# Mutating a minibinder against a PadR transcription regulator

The target is the transcription regulator PadR N-terminal domain-containing protein from Lactobacillaceae.

Target sequence: MNPQLNKGILEMILLLQLQKSDNYAYILSKKAAESLGVTEGAVYPVLKRLEKKNLVSTYDIPHGKRIRKNYHLLDSGEDYLTALLEQWKKINQAVQNNIKENFNEK

Starting binder: MSERYTREEARDAYFFLIMFLDEWGDEDGSIVELLAEAVREGQPELPGKDQVVRMLESLDLSDEERADADRALAIAEAAQ

Here is the predicted structure of the unmutated complex.
Amino acid sequence: MNPQLNKGILEMILLLQLQKSDNYAYILSKKAAESLGVTEGAVYPVLKRLEKKNLVSTYDIPHGKRIRKNYHLLDSGEDYLTALLEQWKKINQAVQNNIKENFNEK
Amino acid sequence: MSERYTREEARDAYFFLIMFLDEWGDEDGSIVELLAEAVREGQPELPGKDQVVRMLESLDLSDEERADADRALAIAEAAQ
């Protein structure tokens, strides 16, 4: 993915991952990097913004001899994700309609 | 032989280290704040390097996590 990736798309991917299951920031960043071609480090500020907006929360879980922070999608985050997916659906449909128009004879 | 990294690569390396330390519980947040300030100010050296190295060495990391953390630390050090 080019370096002009919209932060809104990255938010949507992170929230989708959390909708599937809670996870560590490291794992979320690895999956986002694989999906979008961003660096793992680029993911962290976006995660912190989601937390600041109260769309996700964090909690500690045991990991070996230490505690490790896990992320969880809040109900507000679910609503936010739903709105993002509706916008994405409209954009995708607009693109598809224009592609179909190009295949039609003029 | 020196490595050259872009400003964005250095910034992302610092964010990765911040993510790791925040994830594993930097109790008073002092290391995380030092790294965050380095990102904001573009400091030429890694602040709190000894603490970051010691903390990373104390963590129960998988092989992949260790490799990623070592890579980020190497990039952050080379950007100085």

Every structure and change in binding described here is computed, not measured.

## Trial 1: Phe20Arg + Glu23Asp + Gly25Leu + Glu65Asn

The predicted interface with these mutations is far worse than that of the starting design, which remains the incumbent. In that design, binder Glu23 hydrogen-bonds to the backbone of target Ala25 and Tyr26. Binder Phe20 and Glu65 lie against target Tyr26, and both glutamates pair with target Arg68. The shorter aspartate may fail to reach the backbone, but the mutant cannot be placed reliably, so the cause is uncertain.

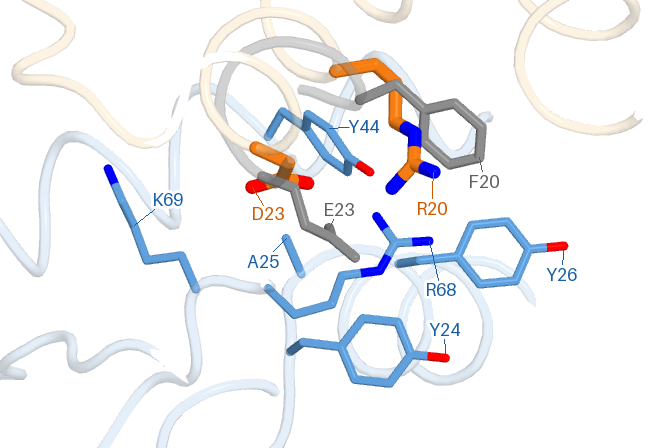
Glu23Asp and Phe20Arg near target Tyr26 and Arg68, with old side chains gray, new ones orange and target residues blue. Throughout, dashed lines are the polar contacts of just the one model drawn; the description keeps to bonds found in a majority of the models.

## Trial 2: Trp24Tyr

The binder bearing Trp24Tyr is predicted to stick less well than the incumbent and is dropped. Tryptophan contacts target His63, Arg66 and Arg68, whereas tyrosine keeps only Arg68. Binder Ile18 and Met19 also lose contact with target Tyr44 and Ser29, respectively, suggesting that the smaller ring alters how the first helix sits.

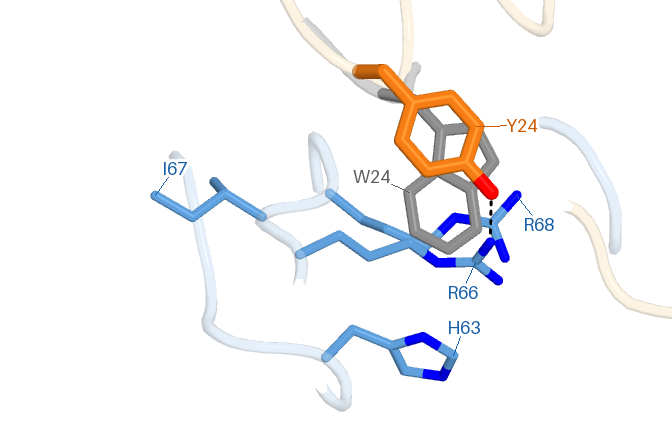
Trp24Tyr beside target His63, Arg66 and Arg68.

## Trial 3: Tyr14Gln

With Tyr14Gln, predicted binding holds steady, and the incumbent stays. Although this position is in the binder's first helix, neither side chain makes lasting contact with the target.

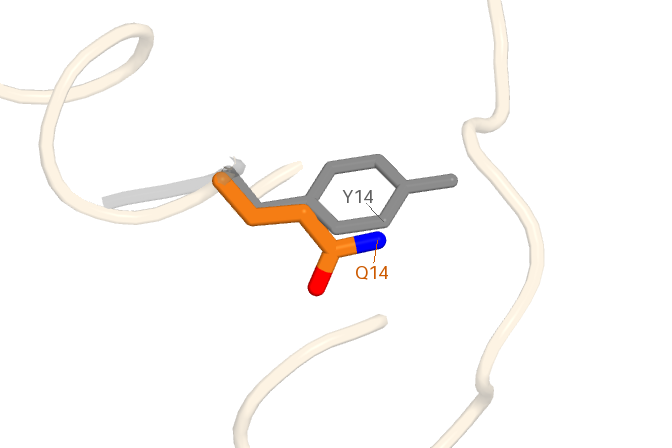
Tyr14Gln, with no target residue close enough to draw.

## Trial 4: Phe15Tyr + Phe16Trp + Phe20Trp + Glu23Phe

This set gives a far poorer modelled interface than the incumbent and is rejected. The binder's original phenylalanines cover target Tyr26, Glu40, Gly41 and Pro45. Larger rings may crowd that surface, and binder Phe23 cannot form side-chain hydrogen bonds to the target backbone. No dependable structure emerges to test either idea.

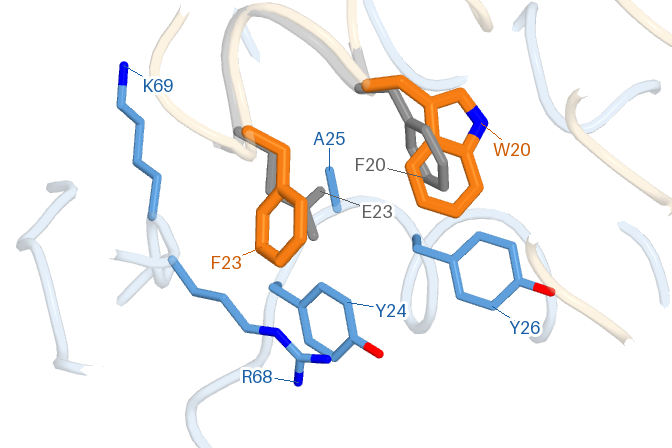
Glu23Phe and Phe20Trp near target Ala25, Tyr26 and Arg68.

## Trial 5: Phe16Leu + Glu23Gln + Trp24Tyr + Leu59Phe

The binder with these mutations is expected to hold the target better and becomes the incumbent. Binder Gln23 gives up the salt bridge to target Arg68 but keeps the hydrogen bonds to the backbone of Ala25 and Tyr26, so the charge appears dispensable. Binder Leu16 loses the old contact with target Tyr26, and binder Phe59 only grazes target Arg66.

Binder Tyr24, unfavorable alone, now reaches target His63 as well as Arg68. The contacts do not readily explain the gain, and no single mutation can take the credit.

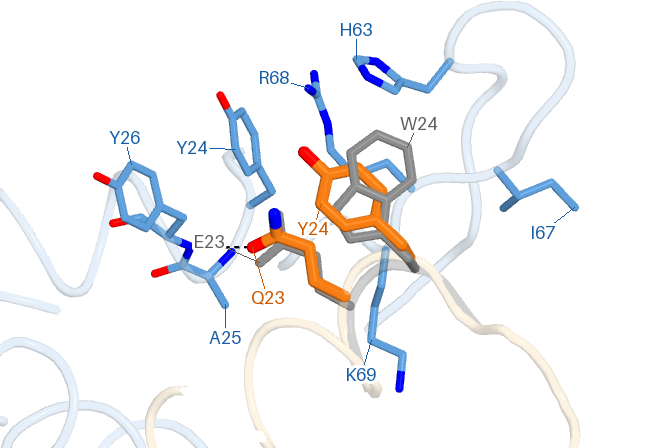
Glu23Gln and Trp24Tyr among target Ala25, Tyr26, His63 and Arg68.

## Trial 6: Asp12Asn + Leu16Glu + Ile18Leu + Glu65Lys

With these mutations, predicted binding weakens sharply, and the incumbent stands. Its Asp12 hydrogen-bonds to target Thr39, and its Leu16 lies near target Glu40. A glutamate at binder position 16 could repel that acid, while binder Lys65 brings positive charge toward target Arg68. Both are inferences, since the mutant's placement is unresolved.

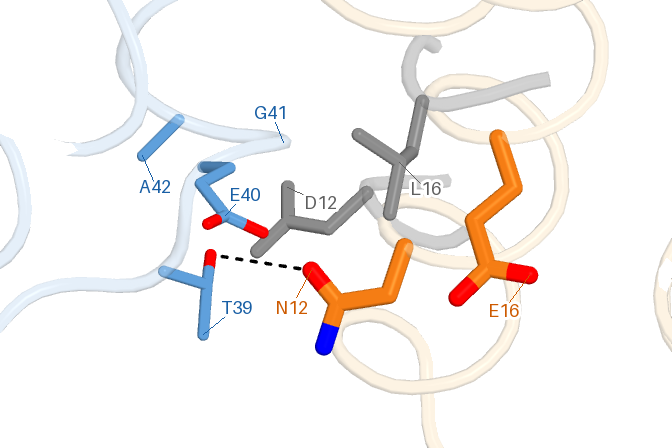
Asp12Asn and Leu16Glu near target Thr39, Glu40 and Gly41.

## Trial 7: Asp12Pro + Leu16Ile + Gln23Met + Phe59Lys

The computed interface for this combination is worse than the incumbent's, so it is set aside. Binder Met23 fits against target Tyr24, Ala25 and Tyr26 but lacks glutamine's side-chain hydrogen bonds. Binder Pro12 likewise loses the bond to target Thr39. Closer packing by binder Ile16 apparently fails to repay these polar losses.

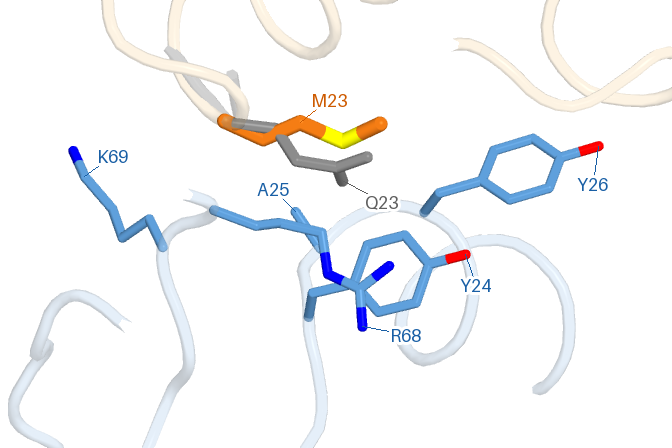
Gln23Met beside target Tyr24, Ala25 and Tyr26.

## Trial 8: Asp12Met + Phe15Ala + Asp22Glu + Asp68Ser

This variant is predicted to bind less tightly than the incumbent and is discarded. Binder Asp22 pairs with both target Lys48 and Lys69, while the longer glutamate keeps only the Lys48 bridge. Binder Ser68 loses the hydrogen bond to target Tyr26 and the bridge to Lys30, and binder Met12 loses the bond to target Thr39. Any of these losses, or removal of the binder's Phe15 ring, may contribute.

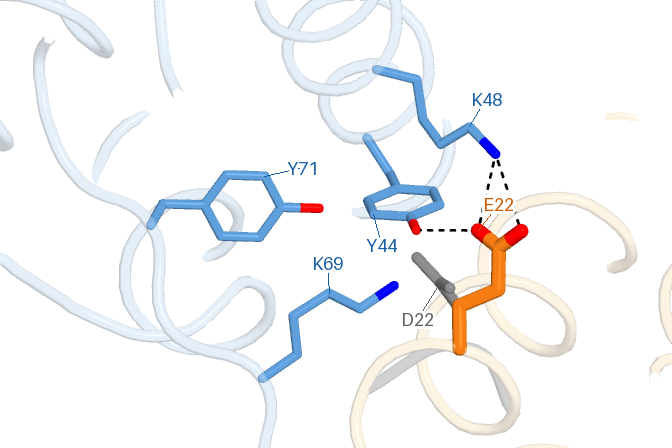
Asp22Glu among target Tyr44, Lys48 and Lys69.

## Trial 9: Phe59Val

With Phe59Val, modelled binding is about unchanged, and phenylalanine is retained. Valine rests against target Arg66, which the ring only brushes, so this binder loop position seems not to need an aromatic group.

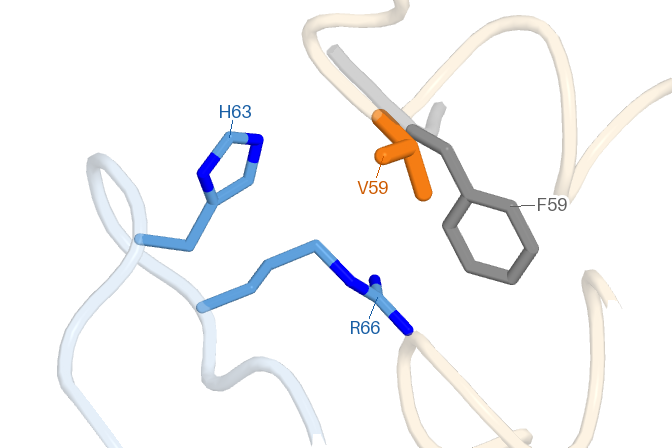
Phe59Val near target His63 and Arg66.

## Trial 10: Arg40Glu

The predicted interface with Arg40Glu is better than the incumbent's, and the mutation is carried forward. The arginine, in the binder's second helix, has no persistent target contact, while glutamate lightly touches target Pro45 and Arg49. Replacing a positive charge with a negative one near target Arg49 plausibly helps, even without a salt bridge.

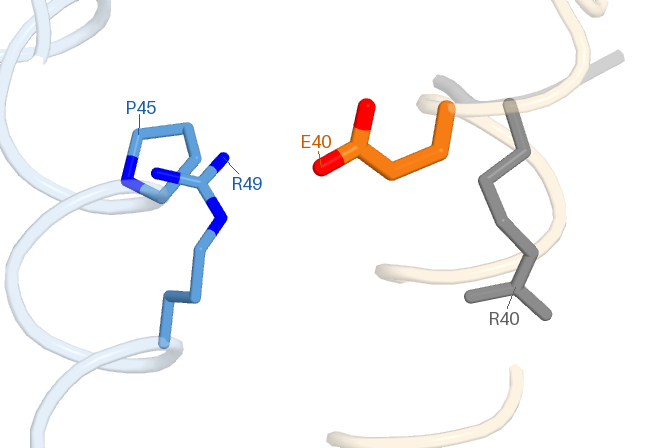
Arg40Glu near target Pro45 and Arg49, with the old binder overlaid on the new pose.

## Trial 11: Gly29Pro

The binder bearing Gly29Pro is expected to stick about as well as the incumbent, which stays. Neither residue engages the target, and this binder loop appears to tolerate proline's restricted backbone.

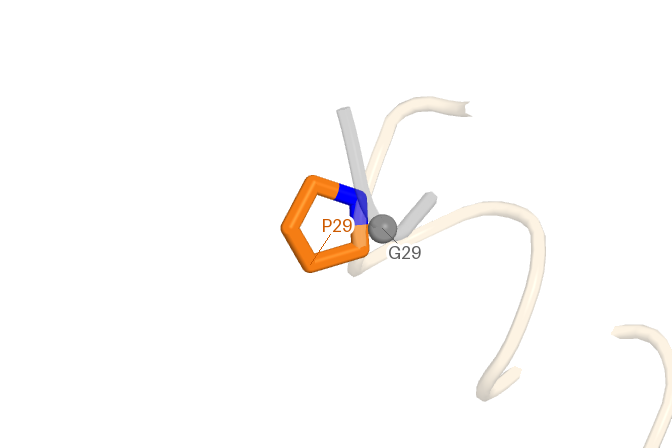
Gly29Pro, with no target residue near enough to show.

## Trial 12: Phe15Lys + Met19Ile + Gln23Asn + Phe59Leu

With this set, computed binding falls steeply, and the incumbent is kept. Its Phe15 covers target Gly41, Tyr44 and Pro45, and its Met19 spans target Ala25, Tyr26 and Tyr44. A charged lysine and a branched isoleucine may disrupt this packing, while asparagine shortens the reach of binder position 23. There is no trustworthy mutant complex to confirm this.

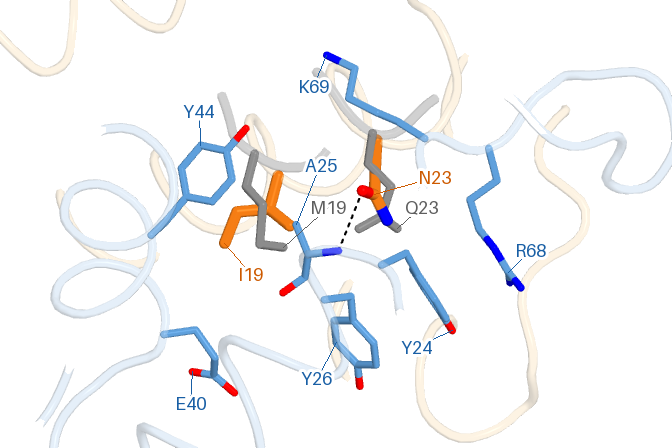
Gln23Asn and Met19Ile near target Ala25, Tyr26 and Tyr44.

## Trial 13: Lys49Phe

The modelled interface with Lys49Phe is better, making this variant the incumbent. Neither side chain at this site in the binder's third helix contacts the target consistently, so the contacts leave the gain unexplained.

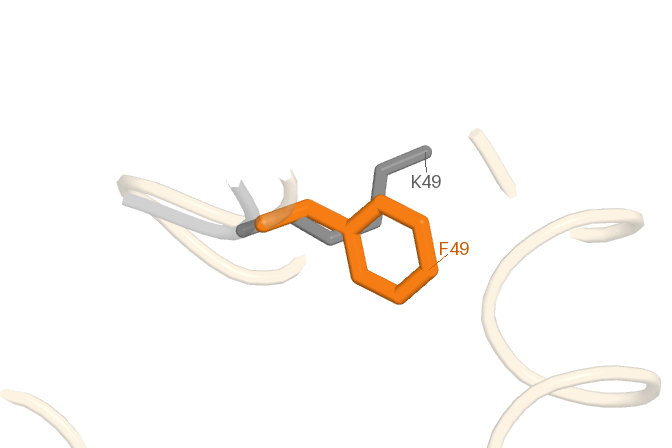
Lys49Phe, with no target residue within drawing range.

## Trial 14: Glu64Leu

The binder carrying Glu64Leu is predicted to bind about as well as the incumbent, so glutamate stays. In the binder's fourth helix, leucine loses the salt bridge to target Lys30 and the packing against Tyr26 and Lys30, but keeps a backbone hydrogen bond to Tyr26. This particular bridge seems to add little.

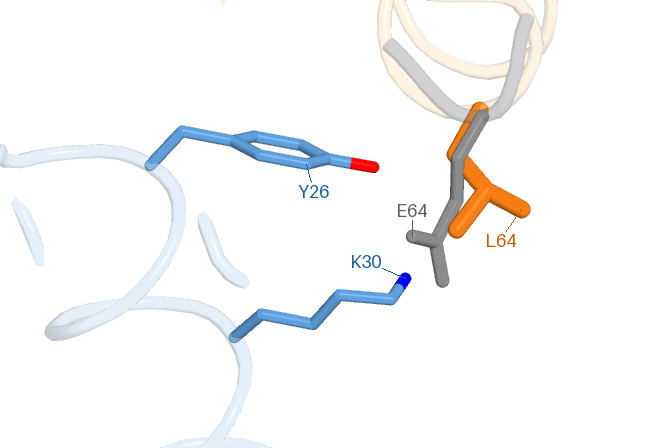
Glu64Leu beside target Tyr26 and Lys30.

## Trial 15: Gln23Asn + Ser58Asp + Phe59Tyr + Asp60Glu

With these mutations, predicted binding weakens, and none is kept. Binder Asp58 gains a salt bridge to target Arg66, and binder Glu60 a backbone hydrogen bond to target His63. However, binder Asn23, one methylene shorter than glutamine, loses the bonds to target Ala25 and Tyr26 and the contact with Arg68. That loss may outweigh the additions.

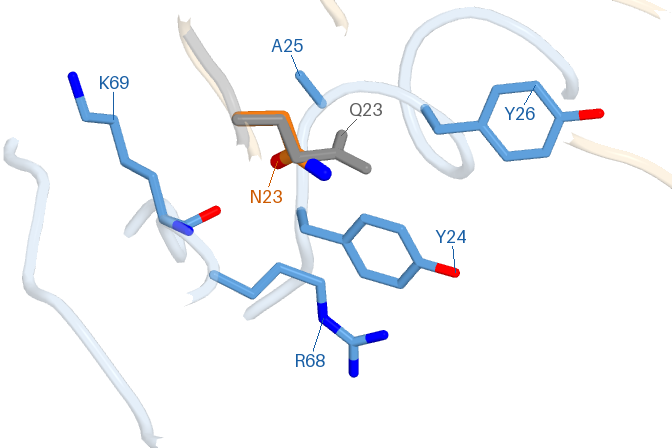
Gln23Asn near target Ala25, Tyr26 and Arg68.

## Trial 16: Phe15Tyr + Ile18Leu + Asp26Asn + Glu40Val

The computed interface for this set is worse, and the incumbent remains. Binder Tyr15 loses contact with target Tyr44, though binder Leu18 maintains its own. Binder Asn26 trades a salt bridge with target Arg66 for packing against Ile67, and binder Val40 removes the acid introduced earlier. Losing these negative charges may suit the basic target surface poorly.

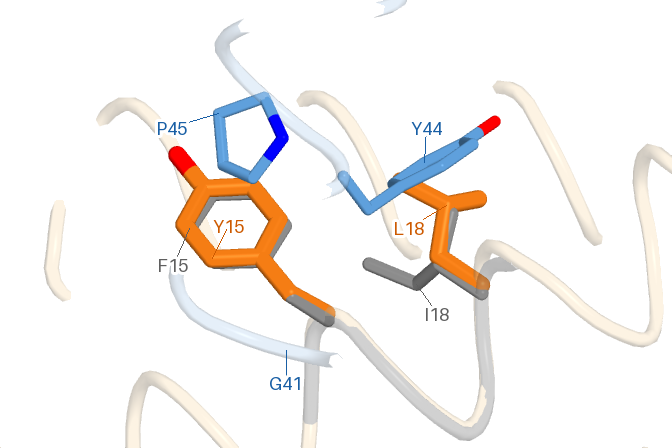
Phe15Tyr and Ile18Leu beside target Gly41, Tyr44 and Pro45.

## The best design: Phe16Leu + Glu23Gln + Trp24Tyr + Arg40Glu + Lys49Phe + Leu59Phe

This design has a confidently modelled interface and is predicted to bind far better than the starting binder.

Final sequence: MSERYTREEARDAYFLLIMFLDQYGDEDGSIVELLAEAVEEGQPELPGFDQVVRMLESFDLSDEERADADRALAIAEAAQ

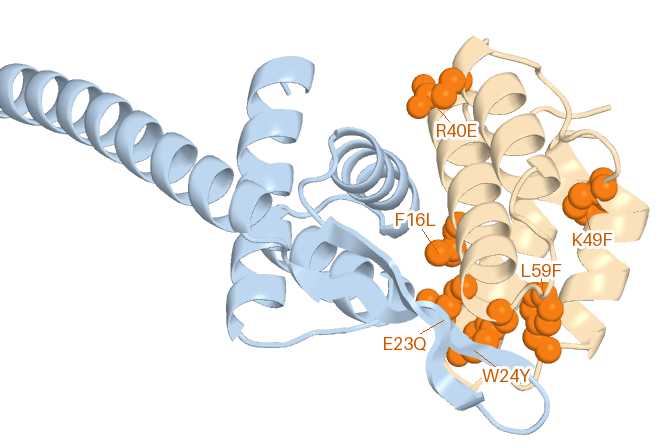
The final complex, with the target pale blue, the binder pale orange and mutated side chains as orange spheres.

The predictions favor a binder whose first helix combines close packing with well-placed polar groups. At binder position 23, glutamine or glutamate reaches the backbone of target Ala25 and Tyr26. Hydrophobic binder residues Phe15, Ile18, Met19 and Phe20 cover the surface around target Tyr26 and Tyr44. Short acids suit binder position 12, opposite target Thr39, position 22, between target Lys48 and Lys69, and position 68, beside target Tyr26 and Lys30. Single mutations also support glutamate at binder position 40 and, for unclear reasons, phenylalanine at 49.

The predictions disfavor a shorter or nonpolar side chain at binder position 23, enlarging several interface rings together, and removing several target-facing acids at once. These cautions come from combined mutations, so each position's share remains uncertain.